Student: The target is a DUF1659 domain-containing protein from Eubacteriales: MVLESREFPSALQLVYDMGTDGDGKKITRRRSYSNVKPDAVDQDLYDVAITLIGLQTNVANQILVNEKTELVNV
The starting antibody Fv, with heavy (HC) and light (LC) chains each numbered sequentially, is: VH: EVQLVESGGGLVQPGGSLRLSCAASGFTFSYYIMVWVRQAPGKGLEWVAFISDDGSSTYYADTMKGRFTISRDNSKNTLYLQMNSLRAEDTAVYYCTRGNGGRRYPKVWGQGTLVTVSS VL: DIQMTQSPSSLSASVGDRVTITCSASSSIFYVYWYQQKPGKSPKPWIYRTSNLQSGVPSRFSGSGSGTDFTLTISSLQPEDFATYYCQHDYTKTPTFGQGTKVEIK

Structure prediction before any mutation:
């Protein structure tokens, strides 16, 4: 039995800074985009993230790429 | 076992054409992106071309655009590189390589086939 | 497009030495990939995603770095480590290689 893995991006996530609540605690909001091409390159994912951030007024704290690993018997 | 076997290399005159083939075995060919990489004698590695798993998307190094065509036949488990208008600078060992899922870094390498372009 | 510059181009070292090879990208990337190639052979995948050793790679090898600067380190050079090492990025659709670093054993 030979086990291989297939790695690919599965989602782009943007974490926005929403300021603080009345107790001074940091508020964040996460937006997730799940229709990522399996062979998308990192540059394209980053460029899309920057574009999306630019279409709204909150500051993004993080740009995250979720990756999926599919385990495949060969 | 996972194998990639290139063929079709040889001696060709400048301006000529060659078609390289790569026979894949030991894995589900249609699951994987494929990449050609070349290495001129005594020189470093140079990526050449990319093709997506279903063949719908291709991309080429600038120096090969318009002269080289990557293609695949998933029913025959075969990758191709059509090389036209060959130049002396195209003299190299050409490696068939397989990516890893969607990542374009070569994870599996063939043994290579030598293309010599000489007058 | 992104240029990958390796340093040094070649080096000679003794068995047991610590060897460090650097790879610098012309702009920020996320990951670097390393390959080992011996004369007359195909390159072998060696390190993926900057720091993960491929199966069968001895633990004396390590990779690190971020941004534009990445390293491959051999903690105690062995005779079988004589080879040329290449780095590569996969940040863009044009995943270029470094020019290579030849490691020779004295």
């Amino acid at each position: 039995m030979v086990l291989e893995s297939r790695e690919f991006p599965s989602a782009l996530q943007l974490v926005y800074d929403m300021g603080t609540d009345g107790d001074g605690k940091k508020i964040t909001r996460r937006r997730s985009y799940s229709n990522v091409k399996p062979d998308a390159v990192d540059q394209d994912l980053y460029d899309v993230a920057i574009t999306l951030i630019g279409l709204q007024t909150n500051v993004a704290n993080q740009i995250l790429v979720n990756e999926k690993t599919e385990l495949v018997n060969v | 076992e996972v194998q990639l076997v290139e063929s079709g290399g040889g001696l060709v005159q400048p301006g000529g054409s060659l078609r390289l083939s790569c026979a894949a075995s030991g894995f589900t060919f249609s699951y994987y992106i494929m990449v050609w990489v070349r290495q001129a004698p005594g020189k470093g590695l140079e990526w050449v071309a990319f093709i997506s798993d279903d063949g719908s998307s291709t991309y080429y190094a600038d120096t090969m655009k318009g002269r080289f065509t990557i293609s695949r036949d998933n029913s025959k488990n075969t990758l191709y590189l059509q090389m036209n208008s060959l130049r002396a600078e195209d003299t190299a060992v050409y490696y068939c390589t397989r990516g890893n899922g969607g990542r374009r870094y070569p994870k599996v390498w063939g043994q290579g086939t030598l293309v010599t372009v000489s007058s | 497009d992104i240029q990958m510059t390796q340093s040094p181009s070649s080096l000679s070292a003794s068995v047991g030495d610590r060897v460090t090879i650097t790879c610098s990208a012309s702009s920020s990337i996320f990951y670097v990939y390393w390959y080992q190639q011996k004369p007359g052979k195909s390159p072998k995948p060696w390190i993926y995603r900057t720091s993960n050793l491929q199966s069968g790679v001895p633990s004396r090898f390590s990779g690190s770095g971020s941004g534009t600067d990445f390293t491959l380190t051999i903690s105690s050079l062995q005779p079988e480590d004589f080879a040329t090492y290449y780095c590569q990025h996969d940040y863009t659709k044009t995943p270029t290689f470094g020019q290579g670093t030849k490691v020779e054993i004295k």
What is the site like?

Tutor: It is largely acidic. The HC meets target strand residues E4, R6, E7 and E67 and the loop around D39 and V41, while the LC covers helical D42, Q43 and D44. All structures and binding effects here are predicted from modelled interfaces, not measured.

Student: What does D to Y at HC position 53 do?

Tutor: Predicted affinity is essentially unchanged. The CDR-H2 aspartate has no lasting contact, and tyrosine reaches target P38 without evident benefit. The starting design remains the running best.

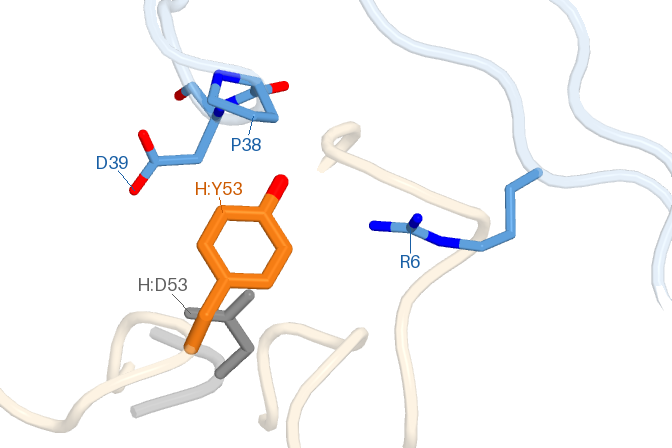
D to Y at HC position 53 near target R6, P38 and D39, with the old side chain gray, the new orange and target residues blue. The close-ups each come from a single predicted structure, whose polar contacts are dashed; some don't hold up in repeat predictions, and the text doesn't count them.

Student: And HC Y to W at position 32 and R to K at 98, with LC Y to Q at 48?

Tutor: This mutant is predicted to bind more weakly. In CDR-H1, tryptophan lies against target E4, R6 and V72 but loses tyrosine's hydrogen bond to E4, a possible cost. HC K98 keeps the E4 salt bridge, and LC framework position 48 stays off the target.

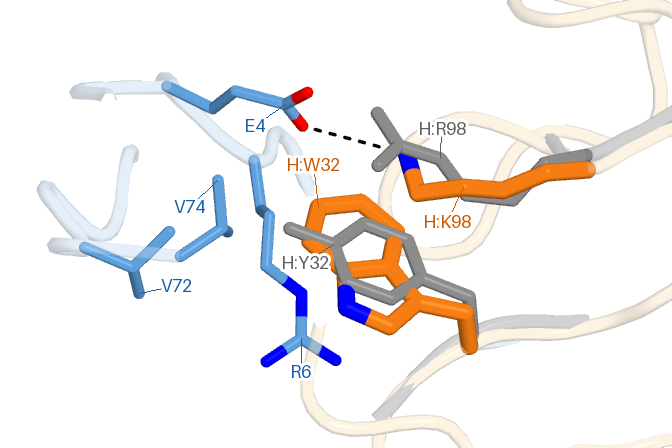
The HC replacements at 32 and 98, with target E4, R6, V72 and V74.

Student: What about HC Y to F at position 31 and I to S at 33, with LC Y to K at 31?

Tutor: Predicted affinity rises, making this the running best. HC F31 keeps its backbone hydrogen bond to target R6 and adds V72, while HC S33 gives up a glancing contact with D39. In CDR-L1, K31 forms a salt bridge with target D42, which tyrosine only grazes, though HC R103 loses its own bridge there. The new charge pair plausibly helps, but no replacement is isolated.

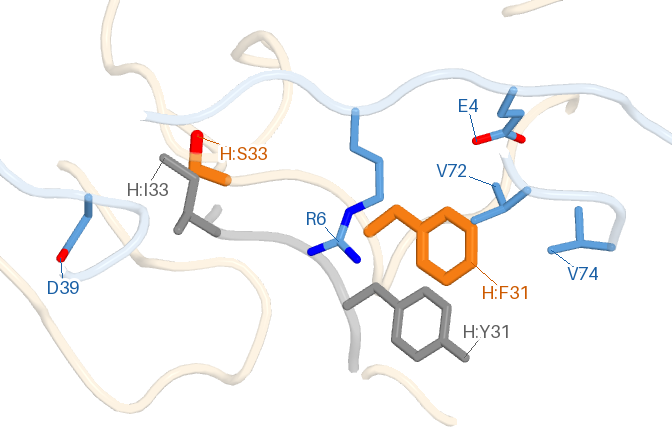
The HC replacements at 31 and 33, with target E4, R6, D39 and V72.

Student: How about HC F to M at position 50, Y to W at 59 and G to Y at 101?

Tutor: Predicted binding holds level, so the running best stays. Methionine loses phenylalanine's packing against target D39, which both new aromatics merely brush. HC R104 also loses contacts with D39 and V41, yet no net cost appears.

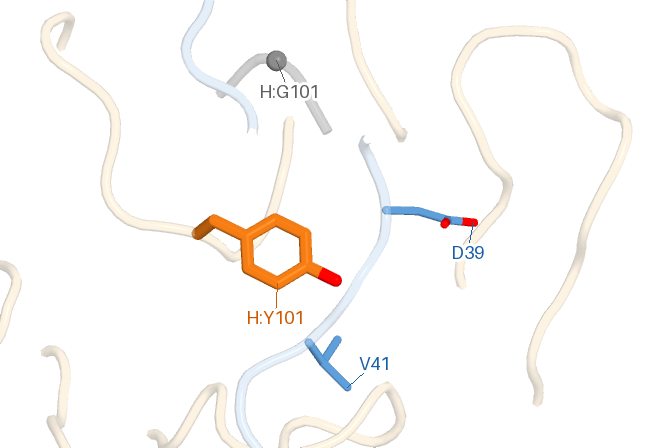
G to Y at HC position 101 near target D39 and V41, with the old binder overlaid on the new pose.

Student: And HC Y to D at position 32 and S to G at 52, with LC T to I at 92?

Tutor: These are predicted to destabilize the complex severely. No reliable binding arrangement emerges, so the new contacts are unknown. HC Y32 hydrogen-bonds to target E4, which aspartate might repel; the other original residues only skim the target.

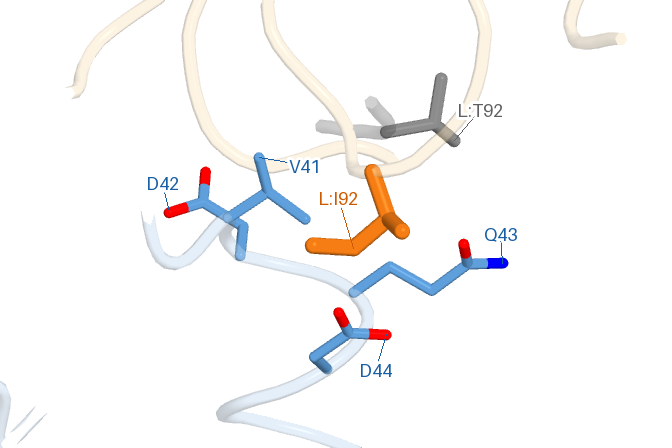
T to I at LC position 92, overlaid on the earlier pose beside target V41, D42, Q43 and D44.

Student: What of HC F to E at position 31 and R to K at 103, with LC Y to S at 91?

Tutor: Predicted affinity falls sharply. HC E31 loses target V72 and the hydrogen bond to R6. In CDR-L3, S91 loses tyrosine's packing against target D42 and Q43 and its backbone bond to D42. HC K103 still pairs with target E67, so removing the rings may be the costly part.

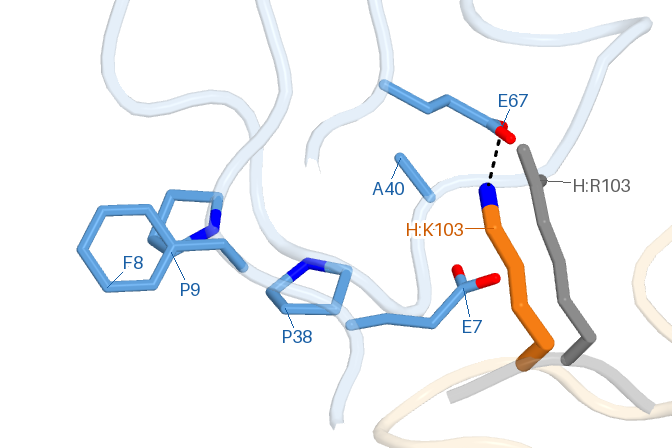
R to K at HC position 103, with target E7, P9 and E67.

Student: What about just K to R at LC position 31?

Tutor: It is predicted to bind much more weakly, although the salt bridge to target D42 survives. Elsewhere, HC contacts with target R6, E7 and P9 disappear while other salt bridges form. The bulkier guanidinium may shift the fit, but the contacts don't explain so large a drop.

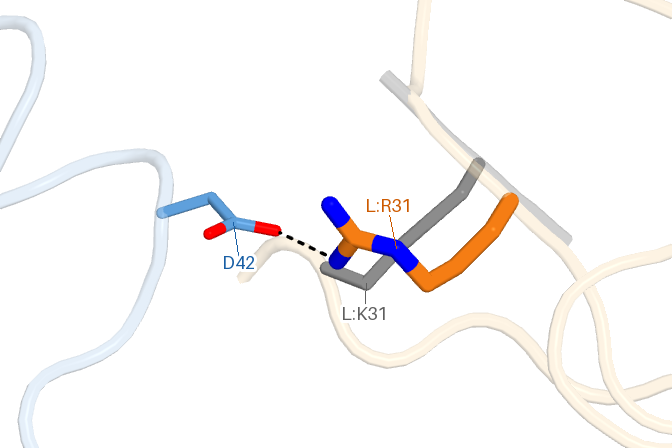
K to R at LC position 31, beside target D42.

Student: And F to L at HC position 31?

Tutor: Predicted affinity hardly moves, and the running best stands. Leucine loses target V72 but keeps the backbone bond and packing with R6, suggesting that a ring is optional here.

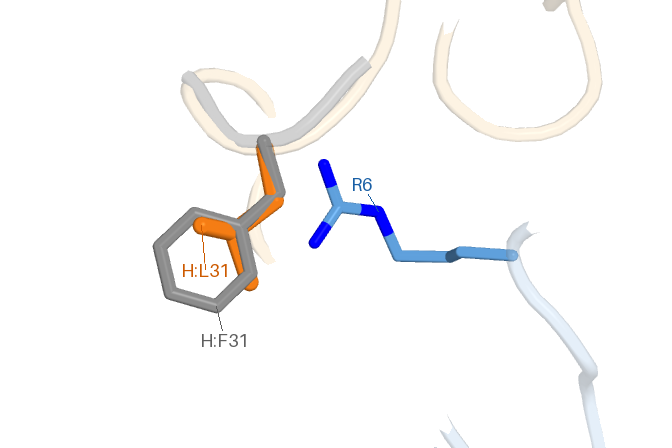
F to L at HC position 31 beside target R6, with the old binder overlaid on the new pose.

Student: How about HC S to V at position 52, with LC F to K at 30 and Y to N at 91?

Tutor: The complex is predicted to be greatly destabilized, and its geometry is uncertain. HC S52 only grazes target D39, but LC F30 covers target D42 and Y46, and LC Y91 covers D42 and Q43. Losing both rings may leave that helix poorly held.

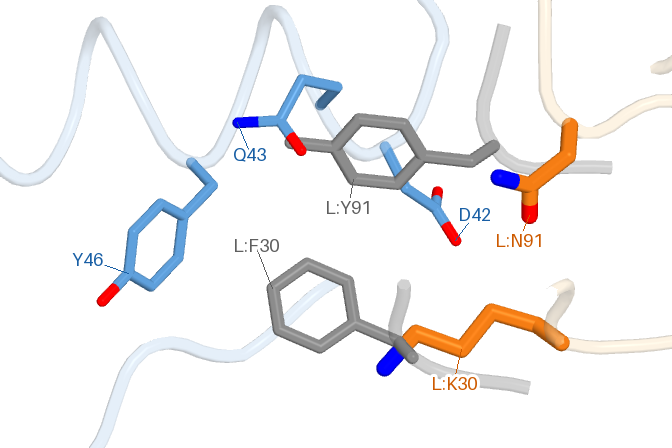
The LC replacements at 30 and 91, with target D42, Q43 and Y46.

Student: And HC F to L at position 27 and G to L at 102, with LC Y to P at 91?

Tutor: Predicted binding is far weaker, with no dependable model of the interface. HC F27 is marginal, but HC G102 bonds backbone to backbone with target E7, where leucine might crowd. Proline lacks both the ring packing and the backbone NH of LC Y91.

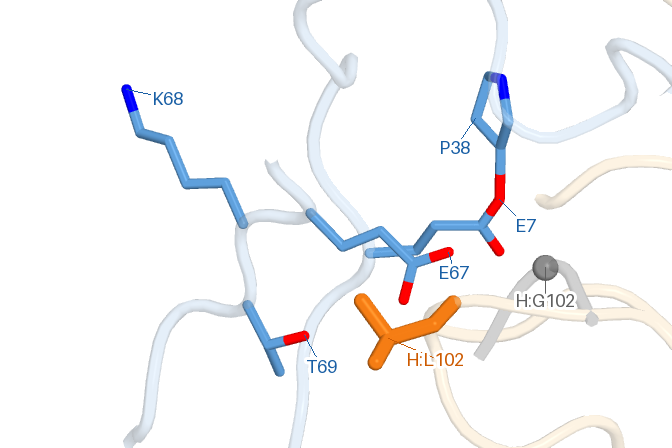
G to L at HC position 102, near target E7, P38 and E67.

Student: What about HC T to S at position 28 and F to V at 31, with LC Y to F at 91?

Tutor: They are predicted to leave stability about the same, so none is kept. HC S28 still brushes target V74, and HC V31 holds R6 but loses V72. LC F91 preserves the contacts with target D42 and Q43, so the hydroxyl seems dispensable.

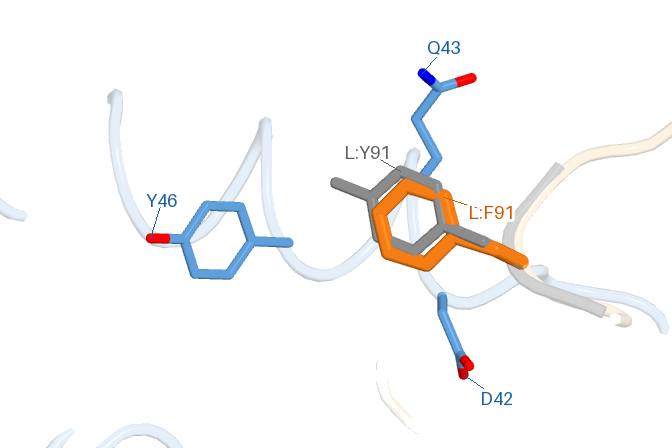
Y to F at LC position 91, with target D42, Q43 and Y46.

Student: And HC Y to W at position 59 and R to K at 103, with LC Y to N at 91?

Tutor: Predicted affinity falls. HC position 59 stays clear of the target, and HC K103 keeps target E67 but loses P9. LC N91 hydrogen-bonds to target Q43 but loses D42 and the aromatic packing, again suggesting that the ring matters.

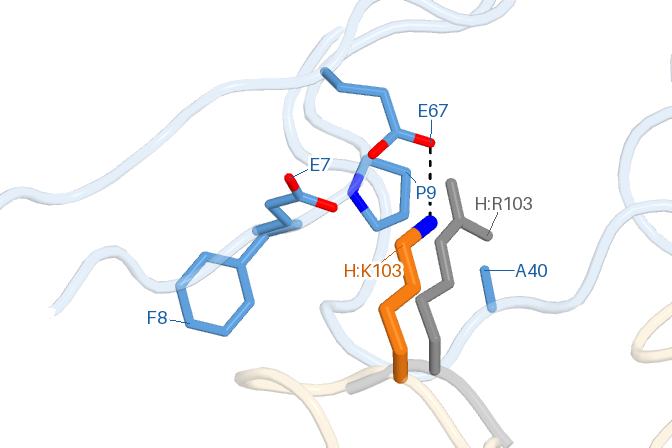
R to K at HC position 103, near target E7, P9 and E67.

Student: What of HC T to I at position 28, Y to M at 59 and R to E at 104?

Tutor: The mutant is predicted to bind more weakly. Positions 28 and 59 make little or no contact. In CDR-H3, R104 forms a salt bridge and hydrogen bond with target D39 and rests against V41, whereas glutamate lies by E7. Reversing the charge on this acidic surface is the likely cost.

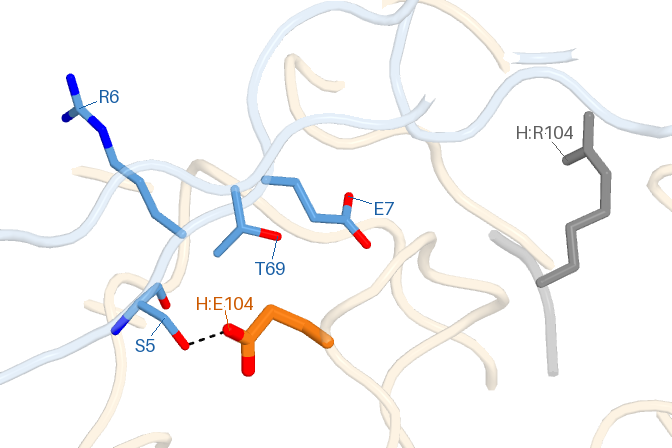
R to E at HC position 104 near target R6 and E7, with the old binder overlaid on the new pose.

Student: And HC Y to N at position 32, with LC F to Y at 30 and Y to I at 91?

Tutor: Predicted affinity drops steeply, and no trustworthy arrangement is found. The original residues contact target E4 and the helix at D42, Q43 and Y46. LC 91 again loses its ring, though blame can't be assigned.

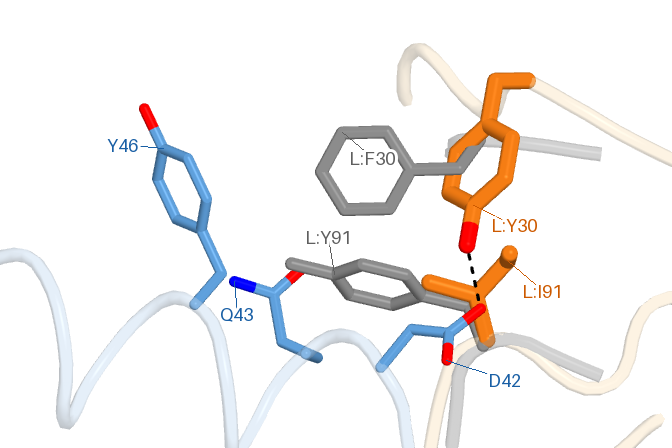
The LC replacements at 30 and 91, beside target D42, Q43 and Y46.

Student: How about HC Y to K at position 32, D to Y at 53 and R to K at 103?

Tutor: Together they are predicted to stabilize the complex, giving a new running best. K32 trades a hydrogen bond with target E4 for one with the S5 backbone. Y53 lies against target E7, giving up the salt bridge that aspartate now makes with R6. K103 keeps target E67, which LC R49 also regains. The added net positive charge may suit the site, but the credit can't be divided.

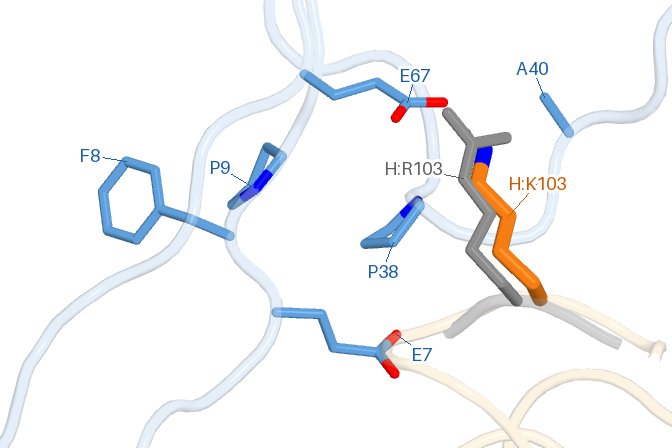
R to K at HC position 103, beside target E7, P9 and E67.

Student: And F to L at HC position 29?

Tutor: It is predicted to bind more tightly and becomes the running best. Neither side chain contacts the target, but HC F31 and S33 gain hydrogen bonds to target E7. Leucine may let CDR-H1 settle closer to that strand.

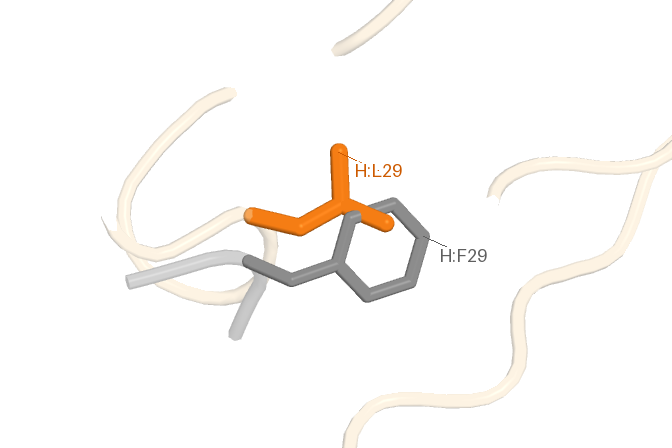
F to L at HC position 29, with no target residue close enough to draw.

Student: What about HC G to T at position 99, N to K at 100 and K to D at 107?

Tutor: Predicted affinity is about level, so these are left out. T99 just brushes target E7, and the other CDR-H3 positions have no persistent contact before or after.

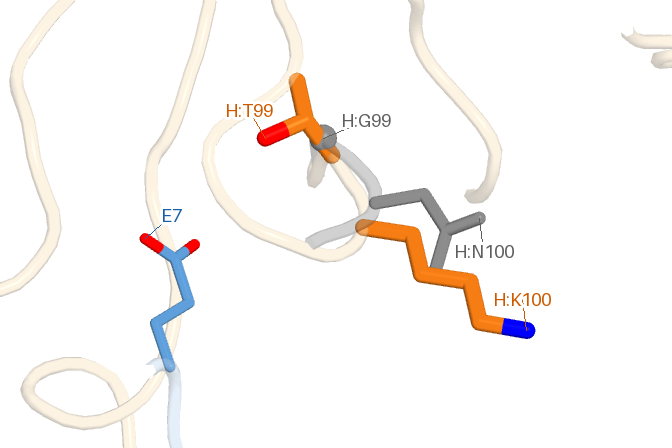
The HC replacements at 99 and 100, near target E7.

Student: Which design comes out best?

Tutor: The one carrying HC L29, F31, K32, S33, Y53 and K103, with LC K31. It is predicted to bind far more tightly than the start, with moderate confidence in its interface.
Its sequence is: VH: EVQLVESGGGLVQPGGSLRLSCAASGFTLSFKSMVWVRQAPGKGLEWVAFISYDGSSTYYADTMKGRFTISRDNSKNTLYLQMNSLRAEDTAVYYCTRGNGGKRYPKVWGQGTLVTVSS VL: DIQMTQSPSSLSASVGDRVTITCSASSSIFKVYWYQQKPGKSPKPWIYRTSNLQSGVPSRFSGSGSGTDFTLTISSLQPEDFATYYCQHDYTKTPTFGQGTKVEIK

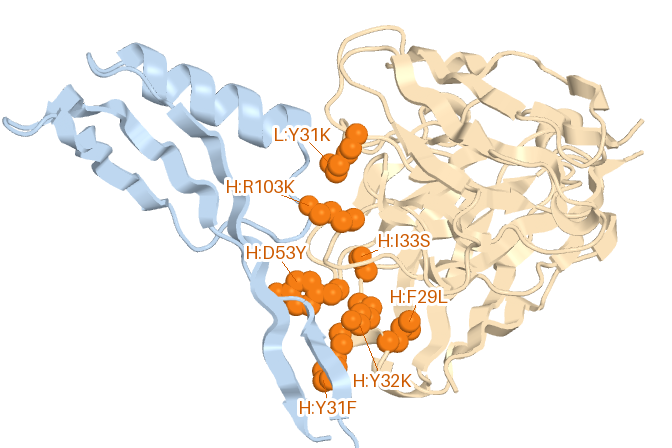
The final complex, with the target pale blue, the binder pale orange and side chains that differ from the start as orange spheres.

Student: So what does this target want?

Tutor: The predictions favor positive side chains facing its acids: HC K103 and LC R49 at E67, HC R104 at D39, LC K93 at D44, and lysine specifically at LC 31 for D42. They favor aromatics at LC 30 and 91 against the helix, a hydrophobic residue at HC 31 over R6, and leucine at HC 29, apparently supporting CDR-H1 hydrogen bonds to E7.

They disfavor arginine at LC 31. Judging only from combined replacements, they also argue against acids at HC 31, 32 or 104, bulk at HC 102, and removing the ring at LC 91.